Side-chain changes in a nanobody designed against a Methylibium methyltransferase

A surface that mixes small nonpolar residues with charged side chains and exposed backbone poses a chemical problem: a binder must cover the nonpolar parts while compensating the polar groups it takes away from water. The site considered here, formed by helices and a strand of 3-demethylubiquinone-9 3-methyltransferase from an unclassified Methylibium, is such a surface. The binder is a 119-residue nanobody, and each chain is numbered sequentially, without an antibody numbering scheme. None of these designs has been made or assayed; all structures and binding effects are predictions.

Target sequence: MQIIQPWALPARPGESAAELQSRRDHAYFQRETAANGAWLERLGVQLSFAGKRVLEIGCGHGALSVHAAQAGASSVLGIDLDDDRIAFAGANLKANFGKLQGRVRFQSIDIAELQGEFDLIISKDTFEHVEQLDAMVGHIFRLLAPGGVLAAGFSPFYFSPWGDHGRFKLRLPWLHAILPEAWLCRRISAHCGKTIRSAMDLGLNKLRPEQLQRYLGARDWAATEIRYNRGRSPLLPVFNLLRKITPLERFFTVGVYLRAIKKS

Starting nanobody: QVQLVESGGGMVQPGGSLRLSCAASGFTVSDYQMSWVRRAPGKGPEWVSYIFSGRDYTLYADSVKGRFTISRDNAKNTLYLQMNSLKPEDTALYYCARDAPGSNDTDYWGQGTQVTVSS

Here is the predicted structure of the unmutated complex.
């Protein structure tokens, strides 16, 4: 049974656009809440939230931040650059999770401006959209306490079959990776009536697996663990064989789940 | 100086309606996320409704959804709460509140207006 996408929920008779958007935001939160367990399993390491000062980068509607608090975090800060998502996350916390208010905060802030110290920094489905990911990894390292942990994961990578997240509106796998970017941008510009000059204008940083490894490796971690292509799809074992061939790596690396530990 | 002054409370029978007002001064209401919060006797605060800055987008607690409507009049710099189908459990002191920009921290509260729903 397929889960109905929040953005595809139909309007009810007499429902205003604002009421529909609110209902879609709640549905998105519920879907993300239901998906948190699987995402945490794909990390391959059971994270302990108990007693931790937690930062979530790219918290969106707040589902994973709420989960972290319910799992015993001493404090949770969720950040996102999207003011509307932060407004929803905060309002939903106050209205529906009142017991957590003393432990969970949401803030629209650039991580470069953020101060503090955290025992655990988590980021779900965010890294592939960050314009300056190397800088973000540096800020993550700065904000971690000694012995603190980064846990992050996302899919898809840009060069994988559907790595454009449907944002170029193409029908076949890898077309966004094969066709000239200038042509793709002109086509989608005409389609949406707005000027799109690059993949980054669509929130696609074109991150490659080797770039991610380089950005992580530029910091002095005590340990790092990176796992690729985790999930239940029967295609992933085949992709894991193909990605070991150097020229094919970027095309068959769909997702990543990583953990990094800052030295004590 | 930022001030929030609530009015419109009173006594009403179950099933009745009330409209609360919050007159704001020292800031522009449409620039901030605004909320209505209630505190029933012996209980902590309960956020019941929100209206987002610069938009008609609203959010409600499940306990009041379908019965309460938050709105604002930007010309009068005033926030409203229309309360319909009132129940005894809606009895509380109702506050209007302003959130700090870019966060869910409440930085200003009104003095509150009492709503009493009883037979």
């Amino acid at each position: 049974m397929q889960i109905i996408q929040p953005w595809a929920l139909p309007a009810r008779p007499g429902e205003s656009a604002a009421e529909l958007q609110s209902r879609r935001d709640h549905a998105y939160f519920q879907r993300e809440t239901a998906a948190n367990g699987a995402w945490l399993e794909r990390l391959g390491v059971q994270l302990s939230f108990a007693g931790k000062r937690v930062l979530e980068i790219g918290c969106g509607h707040g589902a994973l931040s709420v989960h972290a608090a319910q799992a015993g975090a001493s404090s949770v800060l969720g950040i996102d650059l999207d003011d509307d998502r932060i407004a929803f996350a905060g309002a939903n916390l106050k209205a529906n999770f009142g017991k957590l208010q003393g432990r969970v905060r949401f803030q629209s802030i650039d991580i470069a401006e953020l101060q503090g110290e955290f025992d655990l920094i988590i980021s779900k489905d965010t890294f592939e959209h960050v314009e300056q990911l190397d800088a973000m990894v540096g800020h993550i390292f700065r904000l971690l306490a000694p012995g603190g942990v980064l846990a992050a994961g996302f899919s898809p990578f840009y060069f994988s079959p559907w790595g454009d997240h449907g944002r170029f509106k193409l029908r076949l796998p890898w077309l966004h990776a094969i066709l000239p970017e200038a042509w793709l941008c002109r086509r989608i510009s005409a389609h949406c009536g707005k000027t799109i000059r690059s993949a980054m204008d669509l929130g696609l940083n074109k991150l490659r697996p080797e770039q991610l490894q380089r950005y992580l490796g530029a910091r002095d971690w005590a340990a790092t663990e990176i796992r690729y292509n985790r999930g239940r799809s029967p295609l992933l074992p085949v992709f894991n064989l193909l990605r070991k061939i150097t020229p094919l790596e970027r095309f068959f690396t769909v997702g990543v789940y990583l953990r990094a530990i800052k030295k004590s | 100086q930022v001030q929030l002054v609530e009015s419109g409370g009173g006594m009403v029978q179950p099933g009745g309606s009330l409209r609360l007002s919050c007159a704001a001064s020292g800031f522009t209401v449409s620039d901030y996320q605004m909320s209505w919060v209630r505190r029933a006797p012996g209980k902590g605060p309960e956020w019941v409704s929100y209206i987002f800055s610069g938009r008609d987008y609203t959010l409600y607690a499940d306990s009041v959804k379908g019965r309460f409507t938050i709105s604002r009049d930007n010309a009068k710099n005033t926030l409203y709460l229309q309360m319909n189908s009132l129940k005894p459990e809606d009895t509380a002191l109702y506050y209007c509140a302003r959130d700090a920009p870019g966060s869910n921290d409440t930085d200003y509260w009104g003095q509150g207006t009492q709503v009493t729903v009883s037979s």

In the starting model, binder Y50, F52 and L59 of CDR2 cover a target helix bearing A87, F88, A91 and K94. CDR3 runs along the target strand from R105 to S108 and also reaches target K94.

Y50M with N104E is predicted to diminish affinity greatly. Binder Y50 rests against target A91 and K94, while binder N104 touches target G90 and hydrogen-bonds to K94 and the F106 backbone. The variant cannot be placed reliably on the target, so either the lost ring or the added charge could be responsible.

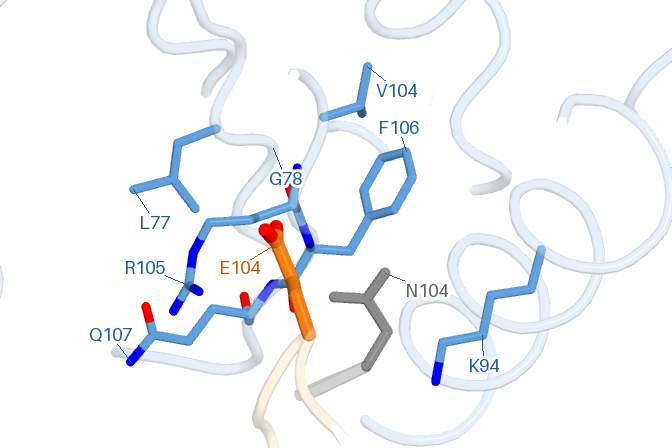
N104E laid onto the earlier pose, with the old side chain in gray, the new one in orange and target residues, including K94, R105 and F106, in blue. In every panel, a dashed line is a polar contact in that particular model; the text goes by what most predictions agree on, which may be fewer bonds.

Against the target, the Y57N and D99Y variant performs far worse in prediction than the starting design. Binder Y57 originally touches target S22 and hydrogen-bonds to D25, and binder D99 forms a salt bridge with target K94. Tyrosine cannot keep that charge pair, but no dependable complex emerges, and this variant alone cannot separate the two changes.

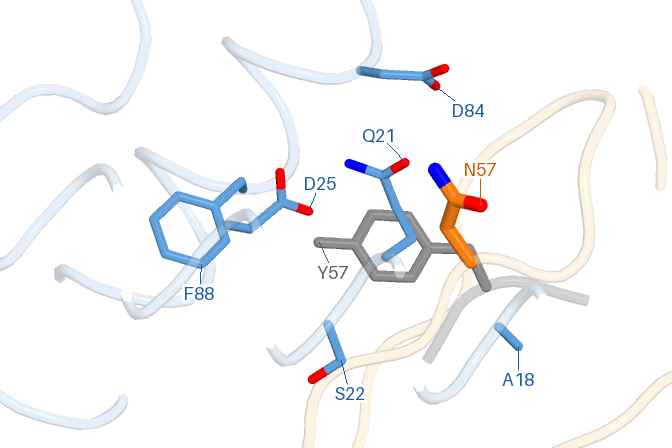
Y57N among target A18, Q21, S22 and D25.

Consider Y50W with N104K. Relative to the starting design, predicted affinity is sharply lowered, and the binding geometry becomes uncertain. Both replacements are larger and may crowd the target around G90, A91 and K94. The new lysine could also be repelled by target K94 and R105.

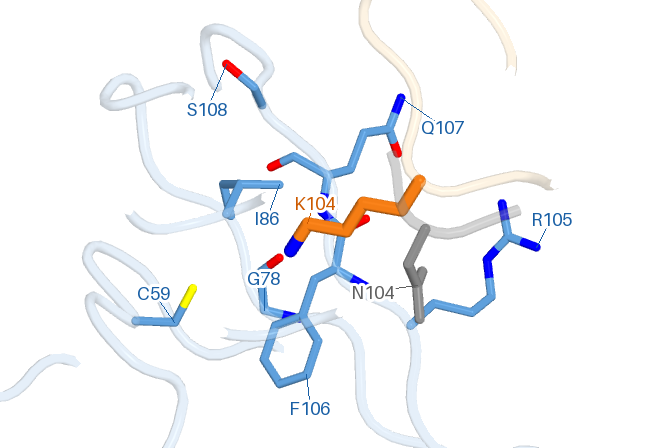
N104K laid onto the earlier pose near target I86, R105, F106 and Q107.

Y57N alone seems to enhance predicted affinity. The asparagine keeps the hydrogen bond to target D25 and lies against A18 and Q21 in place of S22, while binder L59 gains contact with target N92. A compact polar group may fit this helix more easily than a ring. The result also points to D99Y as the likely liability in the earlier pair. Y57N is carried forward in the best design so far.

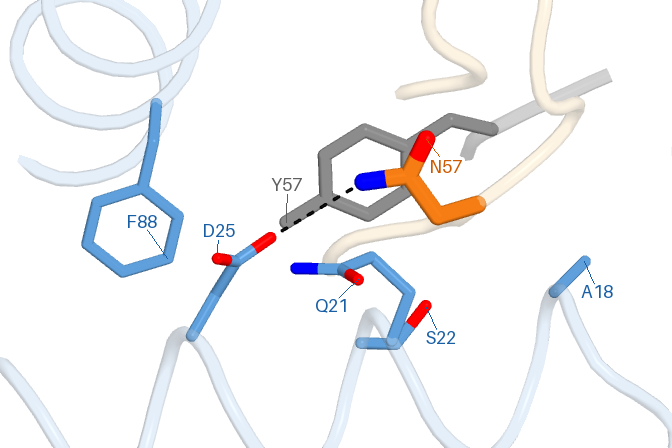
Y57N beside target A18, Q21, S22, D25 and F88.

The Q33N and R55Q variant is computed to perform far worse than the best design so far, with no trustworthy binding mode. Binder Q33 only grazes target A87 and A91, whereas binder R55 hydrogen-bonds to target Q21 and pairs with the charge of D84. Losing that salt bridge is a plausible cost, although shortening Q33 may matter too.

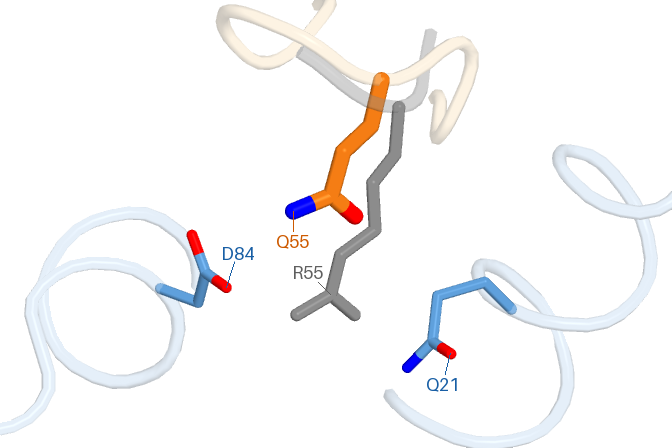
R55Q laid onto the earlier pose beside target Q21 and D84.

Consider D99N with N104E. Modelled affinity falls far below that of the best design so far, and the new contacts cannot be assigned. Both original residues engage target K94, binder D99 through its charge and binder N104 through its backbone. The pair removes one carboxylate and adds another nearby, which suggests that preserving the loop's net charge is not enough.

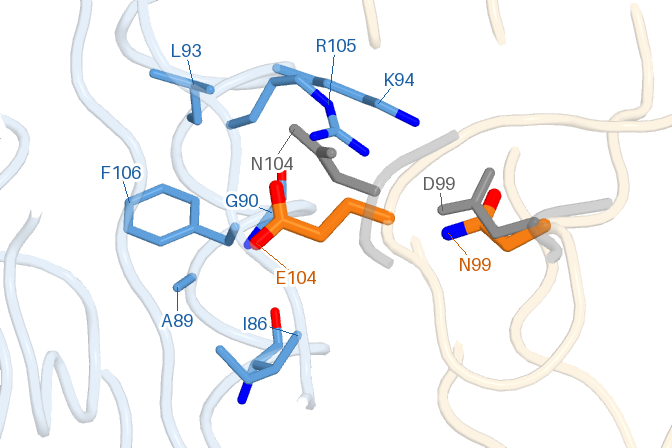
N104E and D99N laid onto the earlier pose near target G90, K94, R105 and F106.

Y50R with D99P is expected to diminish affinity severely. Target K94 previously has binder Y50 packed against it and binder D99 balancing its charge. The variant puts a positive group beside that lysine, removes the acid and constrains the CDR3 backbone with proline. Any of these might explain why no convincing complex is found.

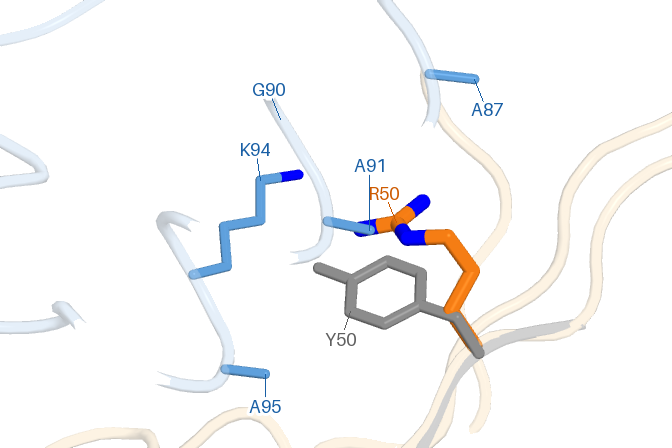
Y50R laid onto the earlier pose facing target A87, A91, K94 and A95.

Against the target, the L59I variant is predicted to perform worse than the best design so far. Leucine reaches target F88, A91 and N92, but isoleucine keeps only F88 and A91, and binder N57 loses its hydrogen bond to target D25. Because the two side chains are isomers, the likely cause is shape: branching closer to the backbone seems to suit this patch less well.

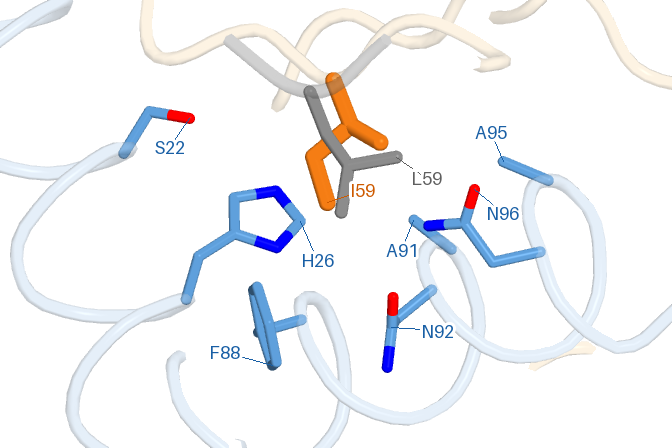
L59I against target F88, A91 and N92.

Consider D56G with N57Q. Relative to the best design so far, computed affinity is essentially neither raised nor lowered. Binder position 56 only brushes target A18 in either form. The glutamine keeps contact with target Q21 but gives up A18 and the D25 hydrogen bond, and binder R55 loses its salt bridge to target D84. Those polar contacts appear dispensable in this setting. Neither change is kept.

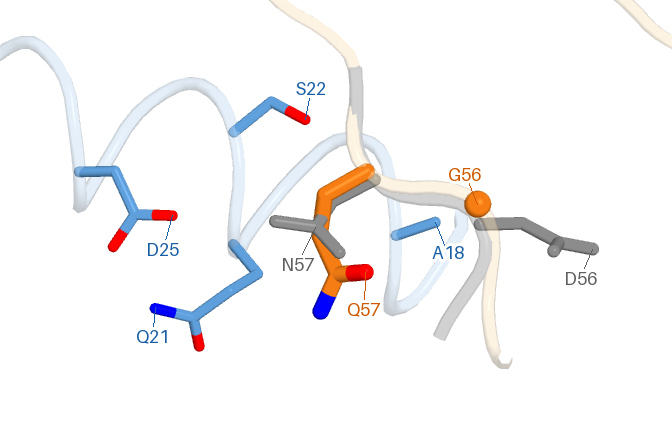
N57Q and D56G near target A18, Q21, S22 and D25.

S53K with S103T seems, in the model, to enhance affinity. Binder S53 has no consistent partner, and the lysine just reaches target D83. At binder position 103, faint contacts with target I86 and F106 give way to faint contacts with R105, F106 and Q107. Charge attraction or threonine's preference for an extended backbone could help, but such marginal contacts do not settle the cause. Both changes are carried forward.

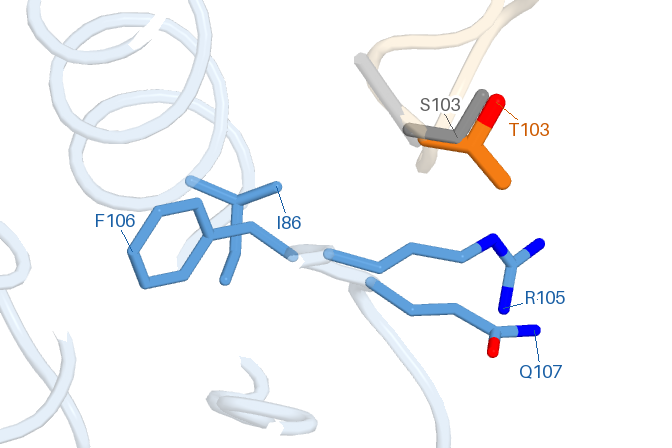
S103T alongside target I86, R105, F106 and Q107.

The T58N and G102H variant is predicted to perform on par with the best design so far. Binder positions 58 and 102 use their backbones to hydrogen-bond to target S22 and S108, respectively, and both bonds survive. Histidine adds a hydrogen bond to target D83, perhaps offset by the loss of those from binder N57 to target D25 and binder D62 to target N96. The pair is not retained.

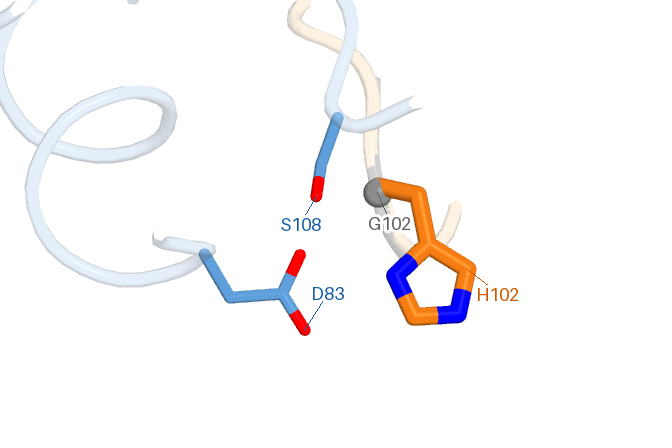
G102H with target D83 and S108.

Consider N57L. Relative to the best design so far, expected affinity is lowered. Leucine covers target A18, Q21 and S22 as asparagine does, but cannot hydrogen-bond to D25. The backbone bond from binder D62 to target N96 also disappears, while binder L59 and N104 gain contact with target H26 and F106, respectively. A purely nonpolar group may be a poor neighbor for the target's D25 carboxylate.

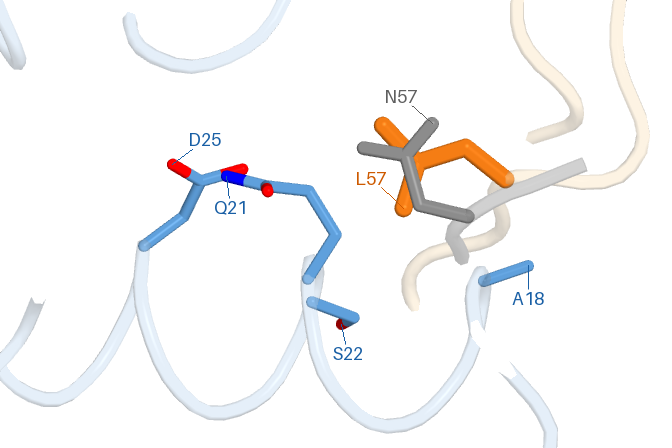
N57L among target A18, Q21, S22 and D25.

Y50F with N104S is predicted to enhance affinity. Phenylalanine preserves the packing against target A91 and K94 without the hydroxyl. Serine gives up contact with target G90 and keeps the backbone bond to K94. It also settles against target F106 and hydrogen-bonds to its backbone through both main chain and side chain, although binder D62 loses its bond to target N96. Closer pairing with the strand may explain the gain, but neither change is examined alone. Both join the best design so far.

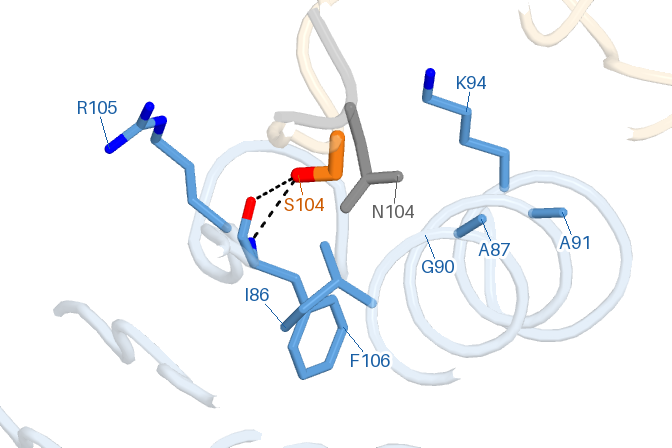
N104S near target G90, K94, R105 and F106.

Against the target, the T106E variant is computed to perform worse than the best design so far. The hydrogen bond from binder T106 to target K94 becomes a salt bridge. That lysine already pairs with binder D99, so a second acid may not repay the cost of shedding water and ordering a longer side chain.

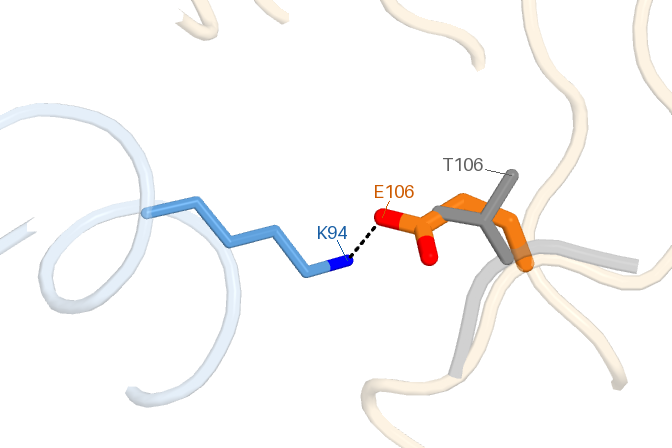
T106E beside target K94.

Consider F50Q with K53H. Predicted affinity is greatly lowered relative to the best design so far, and the binder has no well-defined placement. Binder K53 only skims target D83, whereas binder F50 lies against target A91 and K94. Exchanging that ring for a polar amide is the likelier cause, though the pair does not prove it.

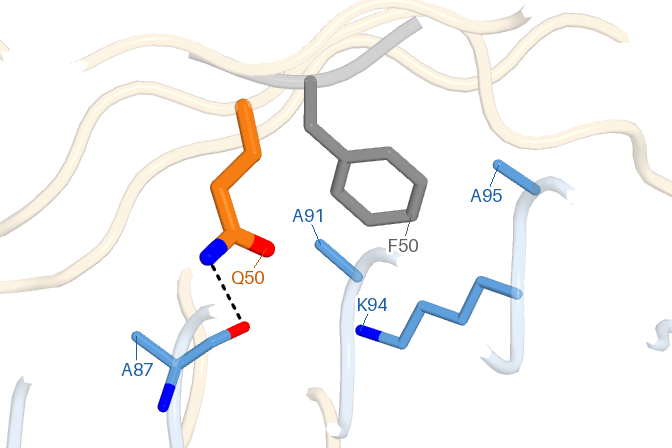
F50Q laid onto the earlier pose facing target A87, A91, K94 and A95.

F50L with T103R seems to diminish modelled affinity steeply, leaving no credible bound structure. Leucine is nonpolar but lacks the flat face that binder F50 presents to target A91 and K94. Arginine adds bulk and positive charge where binder T103 lightly meets target I86, R105, F106 and Q107. Either could disrupt the interface.

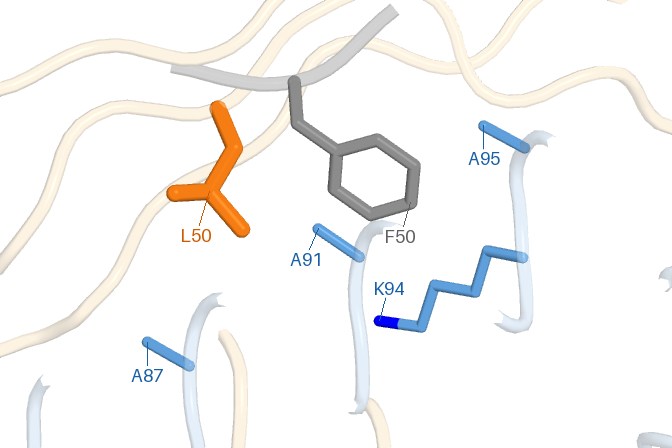
F50L laid onto the earlier pose near target A87, A91, K94 and A95.

The best design overall carries Y50F, S53K, Y57N, S103T and N104S. It is predicted to bind far better than the starting nanobody, and its interface is modelled with confidence.

Final nanobody: QVQLVESGGGMVQPGGSLRLSCAASGFTVSDYQMSWVRRAPGKGPEWVSFIFKGRDNTLYADSVKGRFTISRDNAKNTLYLQMNSLKPEDTALYYCARDAPGTSDTDYWGQGTQVTVSS

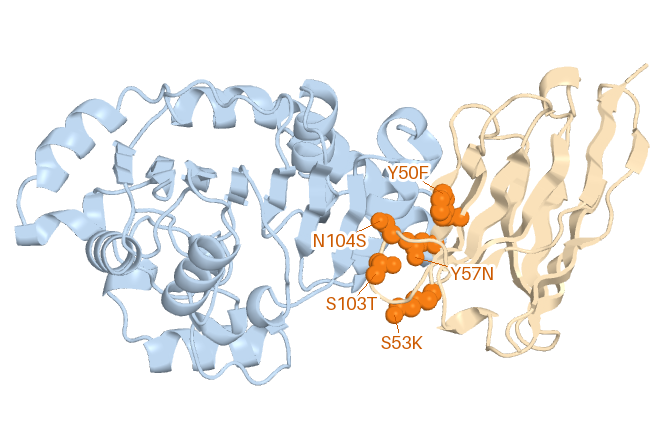
The final complex, with the target in pale blue, the binder in pale orange and side chains that differ from the start as orange spheres.

The predictions favor a binder that covers the target helix from A87 to K94 with well-shaped nonpolar groups. These are phenylalanine at binder positions 50 and 52, leucine in preference to isoleucine at 59, and framework W47 against target K94 and Q101. Target K94 also takes a salt bridge from binder D99 and hydrogen bonds from binder T106 and the S104 backbone. Along the strand, binder G102 and a small polar residue at 104 pair with the backbone of target S108 and F106, while binder D105 meets the charge of target R105. An amide suits binder position 57, near target Q21 and D25, and binder K53 and T103 are favored as a pair.

The predictions disfavor leucine at binder position 57 and glutamate at 106. They also argue against removing the acid at binder position 99, placing a long charged residue at 104, or straying from phenylalanine or tyrosine at 50, although these last cautions rest entirely on paired changes.